Side-chain swaps in a minibinder against an Aquimarina DUF4348 protein

The surface that the binder covered on its target, a DUF4348 domain-containing protein from Aquimarina, took in short helical stretches, several loops and a group of strands, one of them near the end of the chain. The binder was a miniprotein of 71 residues with three helices. All structures and all effects on binding described here came from computational prediction, and none was measured in a laboratory.

Target sequence: MKPAFIILVFLISSCQSGNTDLLEKNTYQIVSLLIDEFGTSLKFDHPQGEKKADLDTNSNPTIGINKVLKFTRERLNLSNKKEEKSYLKLLETFNTFREDINLDLKKIKVKEGYNLIFIDTTKTKQEQYNKYDRQLYLSRISFDKNYKKALTTISIKNGGYYLCLLNNIKGNWEIEKSEMLYIY

Starting binder sequence: SRRRRRLLRRLRREYREIMRDNPDLSEKARRQILDMYQFMVSVIRYPPSVSDDYFADAMDEFIDLMEEAAA

The two are predicted to dock like this:
């Protein structure tokens, strides 16, 4: 076995360990960001000239989330092929996931005042309507090699199913664009 | 447009009727019905790129969902 091959094997092992830590860190930053952004506000209210519907902003909303980041069996396609090539590659990666990832609720850091719990799927629809102020269903997250761009989806129960394109600016994740794909 | 205004009037009427007929709803159930109503208002104003039939079916389904949440 040649020395160069041995060196490559060692480097790959080191990268895999570092990537696992970075993957987890960036995953929970994005999960926390998505919950903050989709938890209580409707993103579709007209930004100007329309009064936002009067939601009780003084309550501590109970946000239900799924226990796992779900993979999607059906392939997603971008509606606009003018998107950057980096996002097209991320979509291809997203479409290859075949395993769910368990969430650890303790690693999710959301805005003060949110009561974050897992959705109890054993409850009836009426019990769920009485338990949660909103229910969010999160999906697997595809990242580029350098953790600069990410792609995922999120749905609001009895609301929209959204494709989210994210960028990392100076260590801070932001939603660059969200697009509603379906009404759920 | 005239169609969108008609759809908005229908949606508001159904929402008001549901809330009037169910005064003892929990706070959480009322919030979810309000969220569904507000979501559909935004969809009527800024419709996604879907067929008219899909859109009409989705609106009828959401009215049924609001009634279900109130049951």
């Amino acid at each position: 076995m040649k020395p160069a091959f041995i060196i490559l094997v060692f480097l790959i092992s080191s990268c895999q360990s570092g990537n696992t830590d970075l993957l987890e860190k960036n995953t929970y930053q994005i999960v926390s960001l998505l919950i903050d952004e989709f938890g209580t506000s409707l993103k579709f209210d007209h930004p100007q000239g329309e009064k936002k519907a009067d939601l009780d902003t003084n309550s501590n909303p109970t946000i239900g989330i799924n226990k796992v980041l779900k993979f999607t069996r059906e392939r997603l396609n971008l509606s606009n092929k003018k998107e950057e090539k980096s996002y097209l590659k991320l979509l291809e990666t997203f479409n290859t996931f075949r395993e769910d990832i368990n969430l650890d609720l303790k690693k999710i850091k959301v805005k003060e005042g949110y009561n974050l719990i897992f959705i109890d799927t054993t409850k009836t629809k009426q019990e769920q309507y009485n338990k949660y102020d909103r229910q969010l269903y999160l999906s697997r997250i595809s990242f580029d090699k350098n953790y600069k761009k990410a792609l995922t989806t999120i749905s609001i129960k009895n609301g929209g199913y959204y494709l989210c394109l994210l960028n990392n600016i100076k260590g801070n994740w932001e939603i660059e664009k969200s697009e509603m794909l379906y009404i759920y | 447009s005239r169609r969108r205004r008609r759809l908005l009037r229908r949606l508001r009427r159904e929402y008001r009727e549901i809330m009037r007929d169910n005064p003892d709803l929990s706070e959480k159930a009322r919030r979810q019905i309000l969220d569904m109503y507000q979501f559909m208002v935004s969809v009527i104003r800024y419709p996604p790129s879907v067929s008219d039939d899909y859109f009409a079916d989705a609106m009828d389904e959401f009215i049924d969902l609001m009634e279900e949440a109130a049951a």

Each mutant was made from the parent sequence, meaning the best design up to that point, and was compared with it.

For the starting binder, p.Tyr54Arg was predicted to hinder binding. Tyr54, in the binder's third helix, had only grazed Tyr182 and Ile183 of the target. The mutant could not be placed on the target with confidence, so the contacts of the arginine were unknown. A positive charge may have been unwelcome beside those largely nonpolar side chains. The starting design remained the parent sequence.

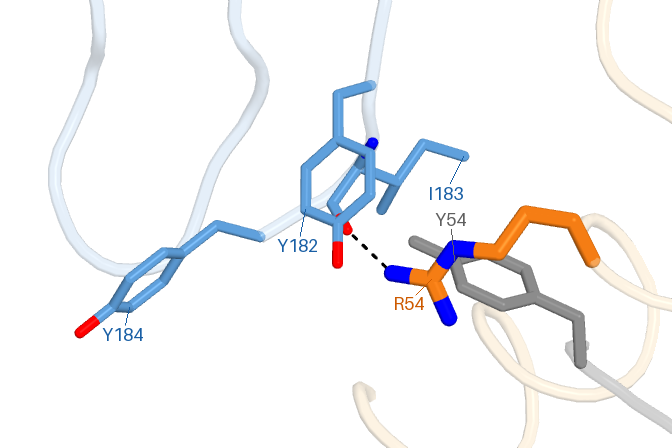
The p.Tyr54Arg swap beside target Tyr182, Ile183 and Tyr184, with the old side chain in gray, the new one in orange and target residues in blue. Each close-up shows one of several predicted models, with close polar atoms joined by dashes; a bond that most other predictions lack is treated as absent in the text.

When the binder took on p.Lys28Arg + p.Ala69Val, the result was a computed improvement in binding. Lys28, in the second helix, had rested against target residues Asn130 to Asp133 and formed a salt bridge with Asp133. Arginine kept that bridge and, with its several hydrogen-bond donors, also bonded to the backbone of target Asn130 and Lys131. In the third helix, Val69 lay against target Tyr129 as alanine had, but offered more nonpolar surface. Elsewhere, binder Arg31 gained a salt bridge to target Asp56, while binder Ser26 lost its hydrogen bond to Asn130. This mutant could not show which swap mattered, and both entered the parent sequence.

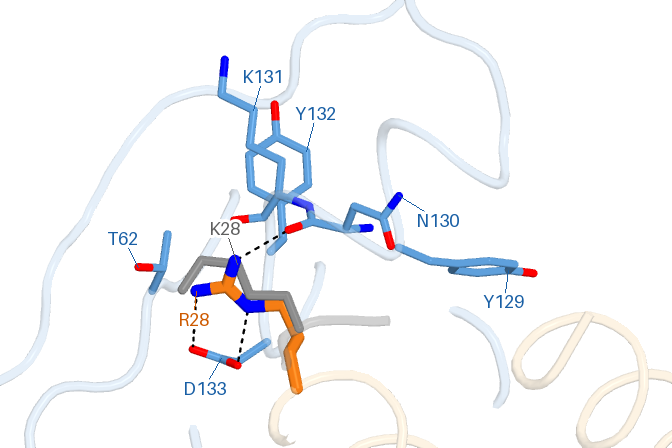
The p.Lys28Arg swap with target Thr62 and Tyr129 to Asp133.

With p.Val43Ile + p.Glu68Asp present, the binder's hold on the target was expected to loosen. Isoleucine at position 43, in the second helix, kept the contact with target Met180 and added Ile183. In the third helix, Glu68 had made a salt bridge with target Lys125, a backbone hydrogen bond to Gln126 and a contact with Tyr129. Aspartate, with the same charge but one methylene group fewer, kept none of these. Its shorter reach was the likelier cause, although the swaps were not separated. Neither was retained.

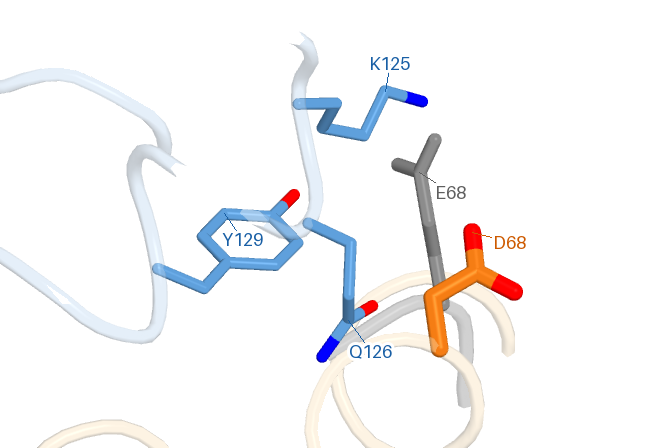
The p.Glu68Asp swap with target Lys125, Gln126 and Tyr129.

In mutant p.Val50Phe, predicted binding to the target was enhanced. Val50, in the loop between the binder's second and third helices, had scarcely reached target Leu181. The phenylalanine ring lay across Met180, Leu181, Tyr182 and Ile183, and binder Met40 also came against Ile183. Covering this hydrophobic strand apparently outweighed the contacts that binder Arg31 lost with target Asp56 and Asn58. Phe50 joined the parent sequence.

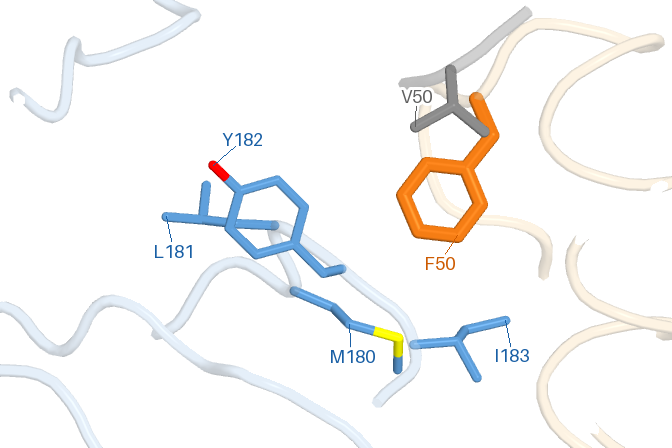
The p.Val50Phe swap with target Met180, Leu181, Tyr182 and Ile183.

For this binder, p.Gln38Glu was binding-neutral in the prediction. Gln38, in the second helix, had leaned on target His46, whereas glutamate leaned on Lys43 without forming a salt bridge. One contact seemed to have been traded for another of similar worth, and the parent sequence kept glutamine.

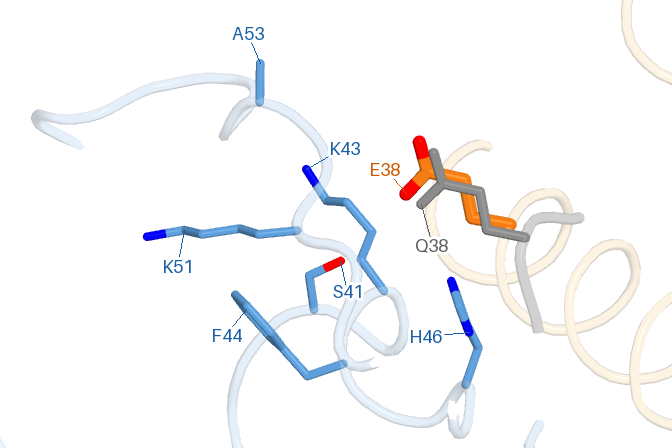
The p.Gln38Glu swap among target residues including Ser41, Lys43, Phe44 and His46.

Giving the binder p.Phe50His resulted in a modelled loss of binding. Histidine found no stable contact where phenylalanine had spanned target Met180 to Ile183, and binder Ala58 lost touch with Ile183. A ring alone was evidently not enough, since the smaller, more polar imidazole appeared to be a poor match for that strand. Phe50 stayed.

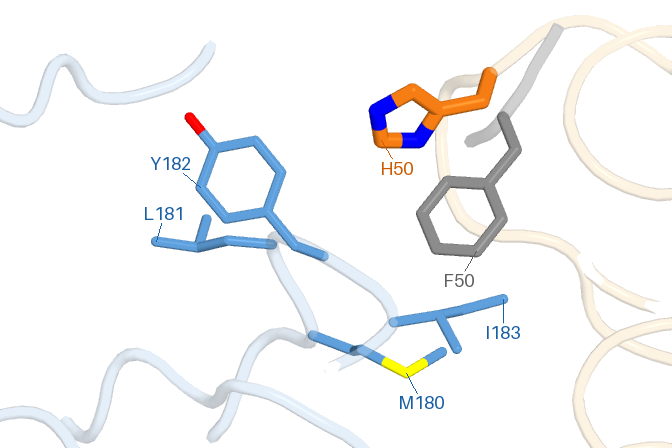
The p.Phe50His swap with target Met180 to Ile183.

Once p.Val69Ile was present, the binder's computed hold on the target loosened. Both side chains rested on target Tyr129. Elsewhere, binder Pro48 and Leu65 lost their respective contacts with target Met180 and Asn158, while binder Tyr54 and Phe55 gained contacts with Ile183. These mixed changes did not clearly explain the result. Valine was kept.

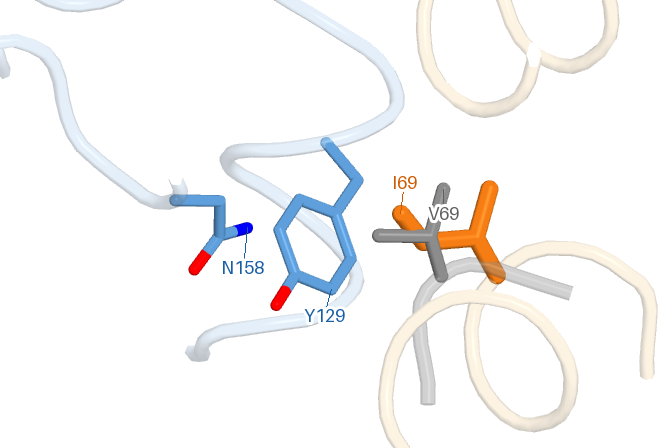
The p.Val69Ile swap with target Tyr129 and Asn158.

Mutant p.Leu65Tyr showed diminished binding in the prediction. Leu65, in the third helix, had touched target Asn158. Tyrosine did so too, and also lay against Tyr184 and hydrogen-bonded to its backbone. However, binder Met40 came away from target Ile183, and binder Pro48 from Met180. The larger side chain may have gained its local contacts at the expense of hydrophobic packing elsewhere, and it was not carried forward.

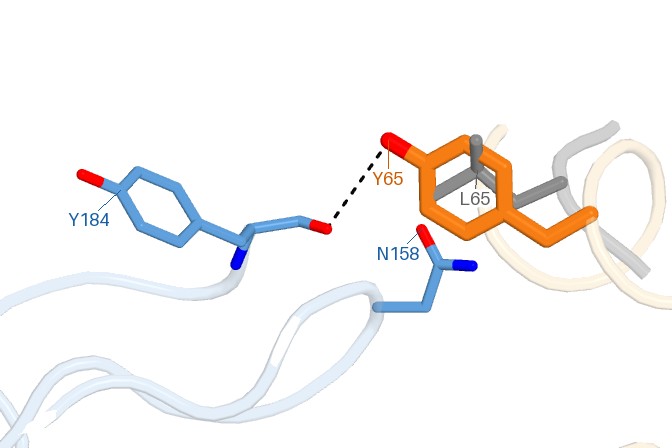
The p.Leu65Tyr swap with target Asn158 and Tyr184.

For this binder, p.Phe62Gly was predicted to hinder binding severely. Phe62 had extended from the third helix to target Asn158 and Ile183. Glycine made no lasting contact, and binder Met40 again lost Ile183. Removing the whole side chain probably left a gap at the interface, and the flexibility of glycine may also have weakened the helix. The parent sequence was unchanged.

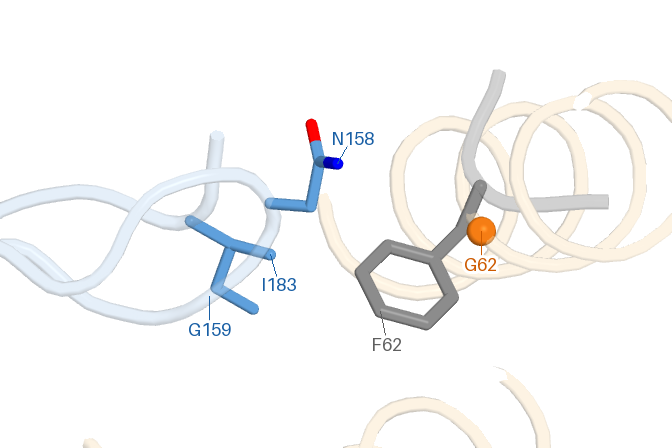
The p.Phe62Gly swap with target Asn158, Gly159 and Ile183.

When the binder took on p.Gln32Leu + p.Ala58Phe, the result was a large predicted loss of binding. Gln32, in the second helix, had hydrogen-bonded to the backbone of target Tyr129 and Tyr132, and Ala58, in the third, had sat against Ile183. No reliable arrangement of the mutant complex emerged. Leucine could not make those side-chain bonds, and phenylalanine may have been too bulky for the space that alanine filled, but neither swap could be blamed individually. Both were dropped.

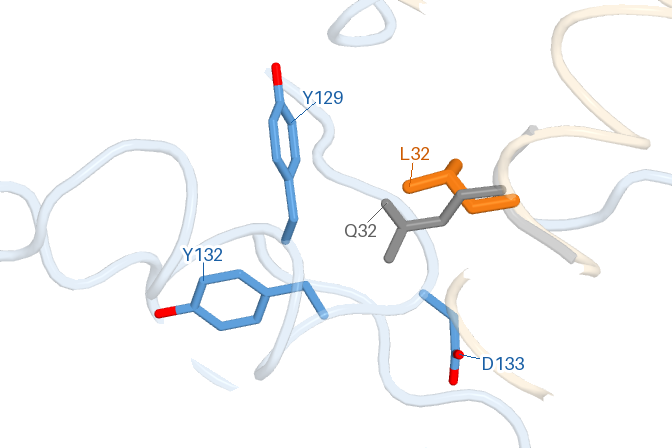
The p.Gln32Leu swap, laid onto the pose of the parent sequence, with target Tyr129, Tyr132 and Asp133.

With p.Ala29Arg in place, the binder's hold on the target was expected to tighten. Ala29, in the second helix, had had no consistent partner. Arginine reached a target helix, where it hydrogen-bonded to Asn130 and to both the side chain and backbone of Gln126, and lay along Tyr129. Its length and polar tip appeared to bring an idle position into the interface. Arg29 became part of the parent sequence.

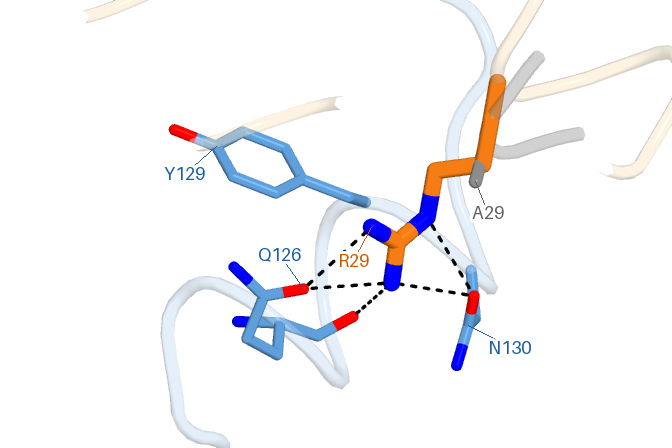
The p.Ala29Arg swap with target Gln126, Tyr129 and Asn130.

In mutant p.Glu27Arg, modelled binding was preserved. Glu27, early in the second helix, had touched target Asp56 and hydrogen-bonded to its backbone, whereas arginine only brushed Asp54 and Asp56. Relief of repulsion between like charges may have offset the lost bond, but no salt bridge formed. The swap was not adopted.

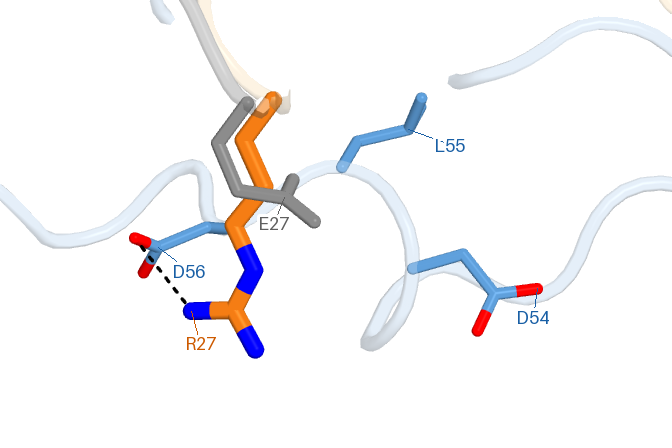
The p.Glu27Arg swap with target Asp54, Leu55 and Asp56.

For this binder, p.Arg12Ser + p.Glu27Asn + p.Arg28Ile + p.Asp35His was computed to be binding-neutral. Position 12, in the first helix, had no firm target contact before or after. In the second helix, Asn27 lost the bond to target Asp56, and Ile28 still lay against Asn130 to Asp133 but without hydrogen bonds or a salt bridge. His35 gave up the aspartate's hydrogen bond to target Ser41 and salt bridge with Arg134. Binder Gln38, Ala58 and Glu68 gained some packing, yet the contacts did not readily explain why so much polar bonding could be spared. The parent sequence stood.

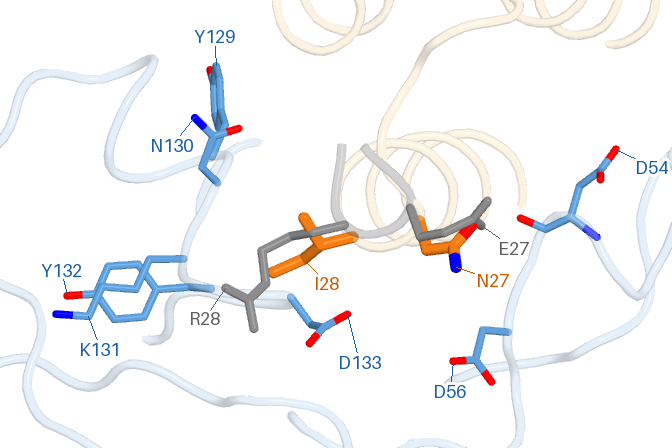
The p.Arg28Ile and p.Glu27Asn swaps with target Asp54, Asp56 and Tyr129 to Asp133.

Introducing p.Arg28Lys + p.Gln38Ala resulted in essentially no change in predicted binding. Lysine kept the salt bridge to target Asp133 but lost the backbone bonds to Asn130 and Lys131. Alanine settled against target Ser41 and His46, which Gln38 had only skimmed in this parent sequence. The result suggested that Val69 may have contributed more than Arg28 to their earlier joint gain, although the swap at position 38 left this uncertain. Neither new swap was kept.

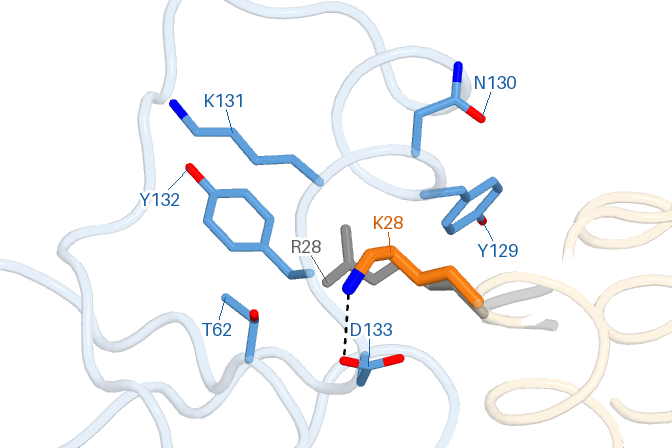
The p.Arg28Lys swap with target Thr62 and Tyr129 to Asp133.

With p.Arg30Gln present, the binder's modelled grip on the target held. Both side chains at this second-helix position made only glancing contact with target Leu55, so there was probably little to gain or lose. Arg30 remained.

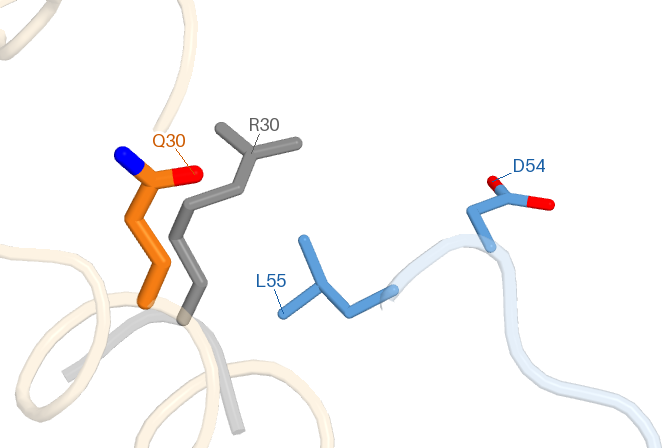
The p.Arg30Gln swap with target Asp54 and Leu55.

In mutant p.Arg29Trp, computed binding was greatly diminished. Tryptophan lay against target Gln126, Tyr129 and Asn130 but made none of the arginine's hydrogen bonds. Binder Glu68 also lost its bonds to Gln126 and Tyr129 and its packing against the latter. The rigid indole seemed both to leave polar groups unpaired and to disturb a neighbouring interaction. Arginine was retained.

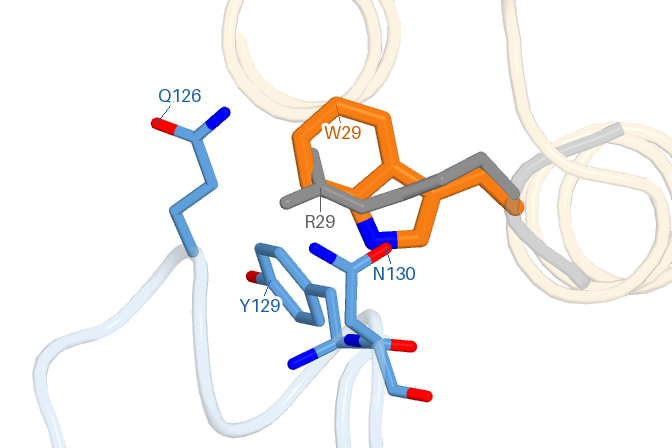
The p.Arg29Trp swap with target Gln126, Tyr129 and Asn130.

For this binder, p.Arg31Phe + p.Gln32Ile + p.Tyr37Arg + p.Phe62His was predicted to help binding. In the second helix, Phe31 gave up the arginine's salt bridge with target Asp133 and bond to the Asp56 backbone, and nestled among Thr40, Leu42, Asn58, Pro61 and Asp133. Ile32 lost the glutamine's hydrogen bonds but rested on target Tyr129 and Asp133. Arg37 formed a salt bridge with target Glu50, where tyrosine had had no regular partner. In the third helix, His62 exchanged packing against target Asn158 and Ile183 for a hydrogen bond to the Asn158 backbone. No single swap could be credited. The bonds of Gln32 were evidently dispensable in this setting, which cast some suspicion on p.Ala58Phe in the earlier pair. All four swaps were kept.

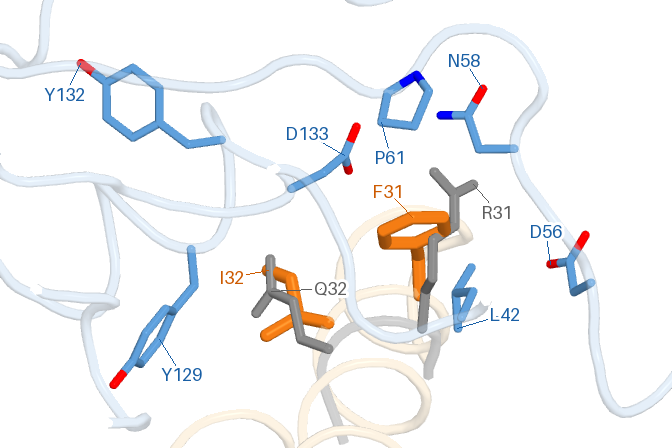
The p.Arg31Phe and p.Gln32Ile swaps with target Leu42, Asp56, Asn58, Pro61, Tyr129, Tyr132 and Asp133.

That mutant was the best design overall, with predicted binding far better than that of the starting binder. It carried p.Lys28Arg + p.Ala29Arg + p.Arg31Phe + p.Gln32Ile + p.Tyr37Arg + p.Val50Phe + p.Phe62His + p.Ala69Val.

Final binder sequence: SRRRRRLLRRLRREYREIMRDNPDLSERRRFIILDMRQFMVSVIRYPPSFSDDYFADAMDEHIDLMEEVAA

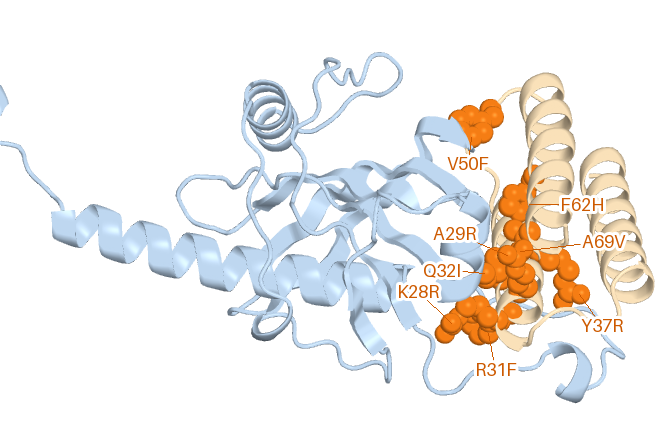
The whole final complex, with the target in pale blue, the binder in pale orange and side chains that differ from the start as orange spheres.

Against this target, the predictions most clearly favored two features, each isolated by a single swap. One was a large nonpolar ring at binder position 50, covering target Met180 to Ile183, a strand also contacted by binder Phe39, Val43, Pro48 and Ala58. The other was a long hydrogen-bond donor at position 29, reaching target Gln126 and Asn130. They also favored leucine over tyrosine at binder position 65 and valine over isoleucine at 69. Support for Phe31, Ile32, Arg37 and His62 came only as a group, and support for a full-length glutamate at 68, facing target Lys125, came from a double mutant. Binder positions 12, 27, 28, 30, 35 and 38 tolerated the swaps tried, some only in combination. The predictions disfavored histidine at 50, tryptophan at 29, arginine at 54, glycine at 62, and the pairing of leucine at 32 with bulky phenylalanine at 58.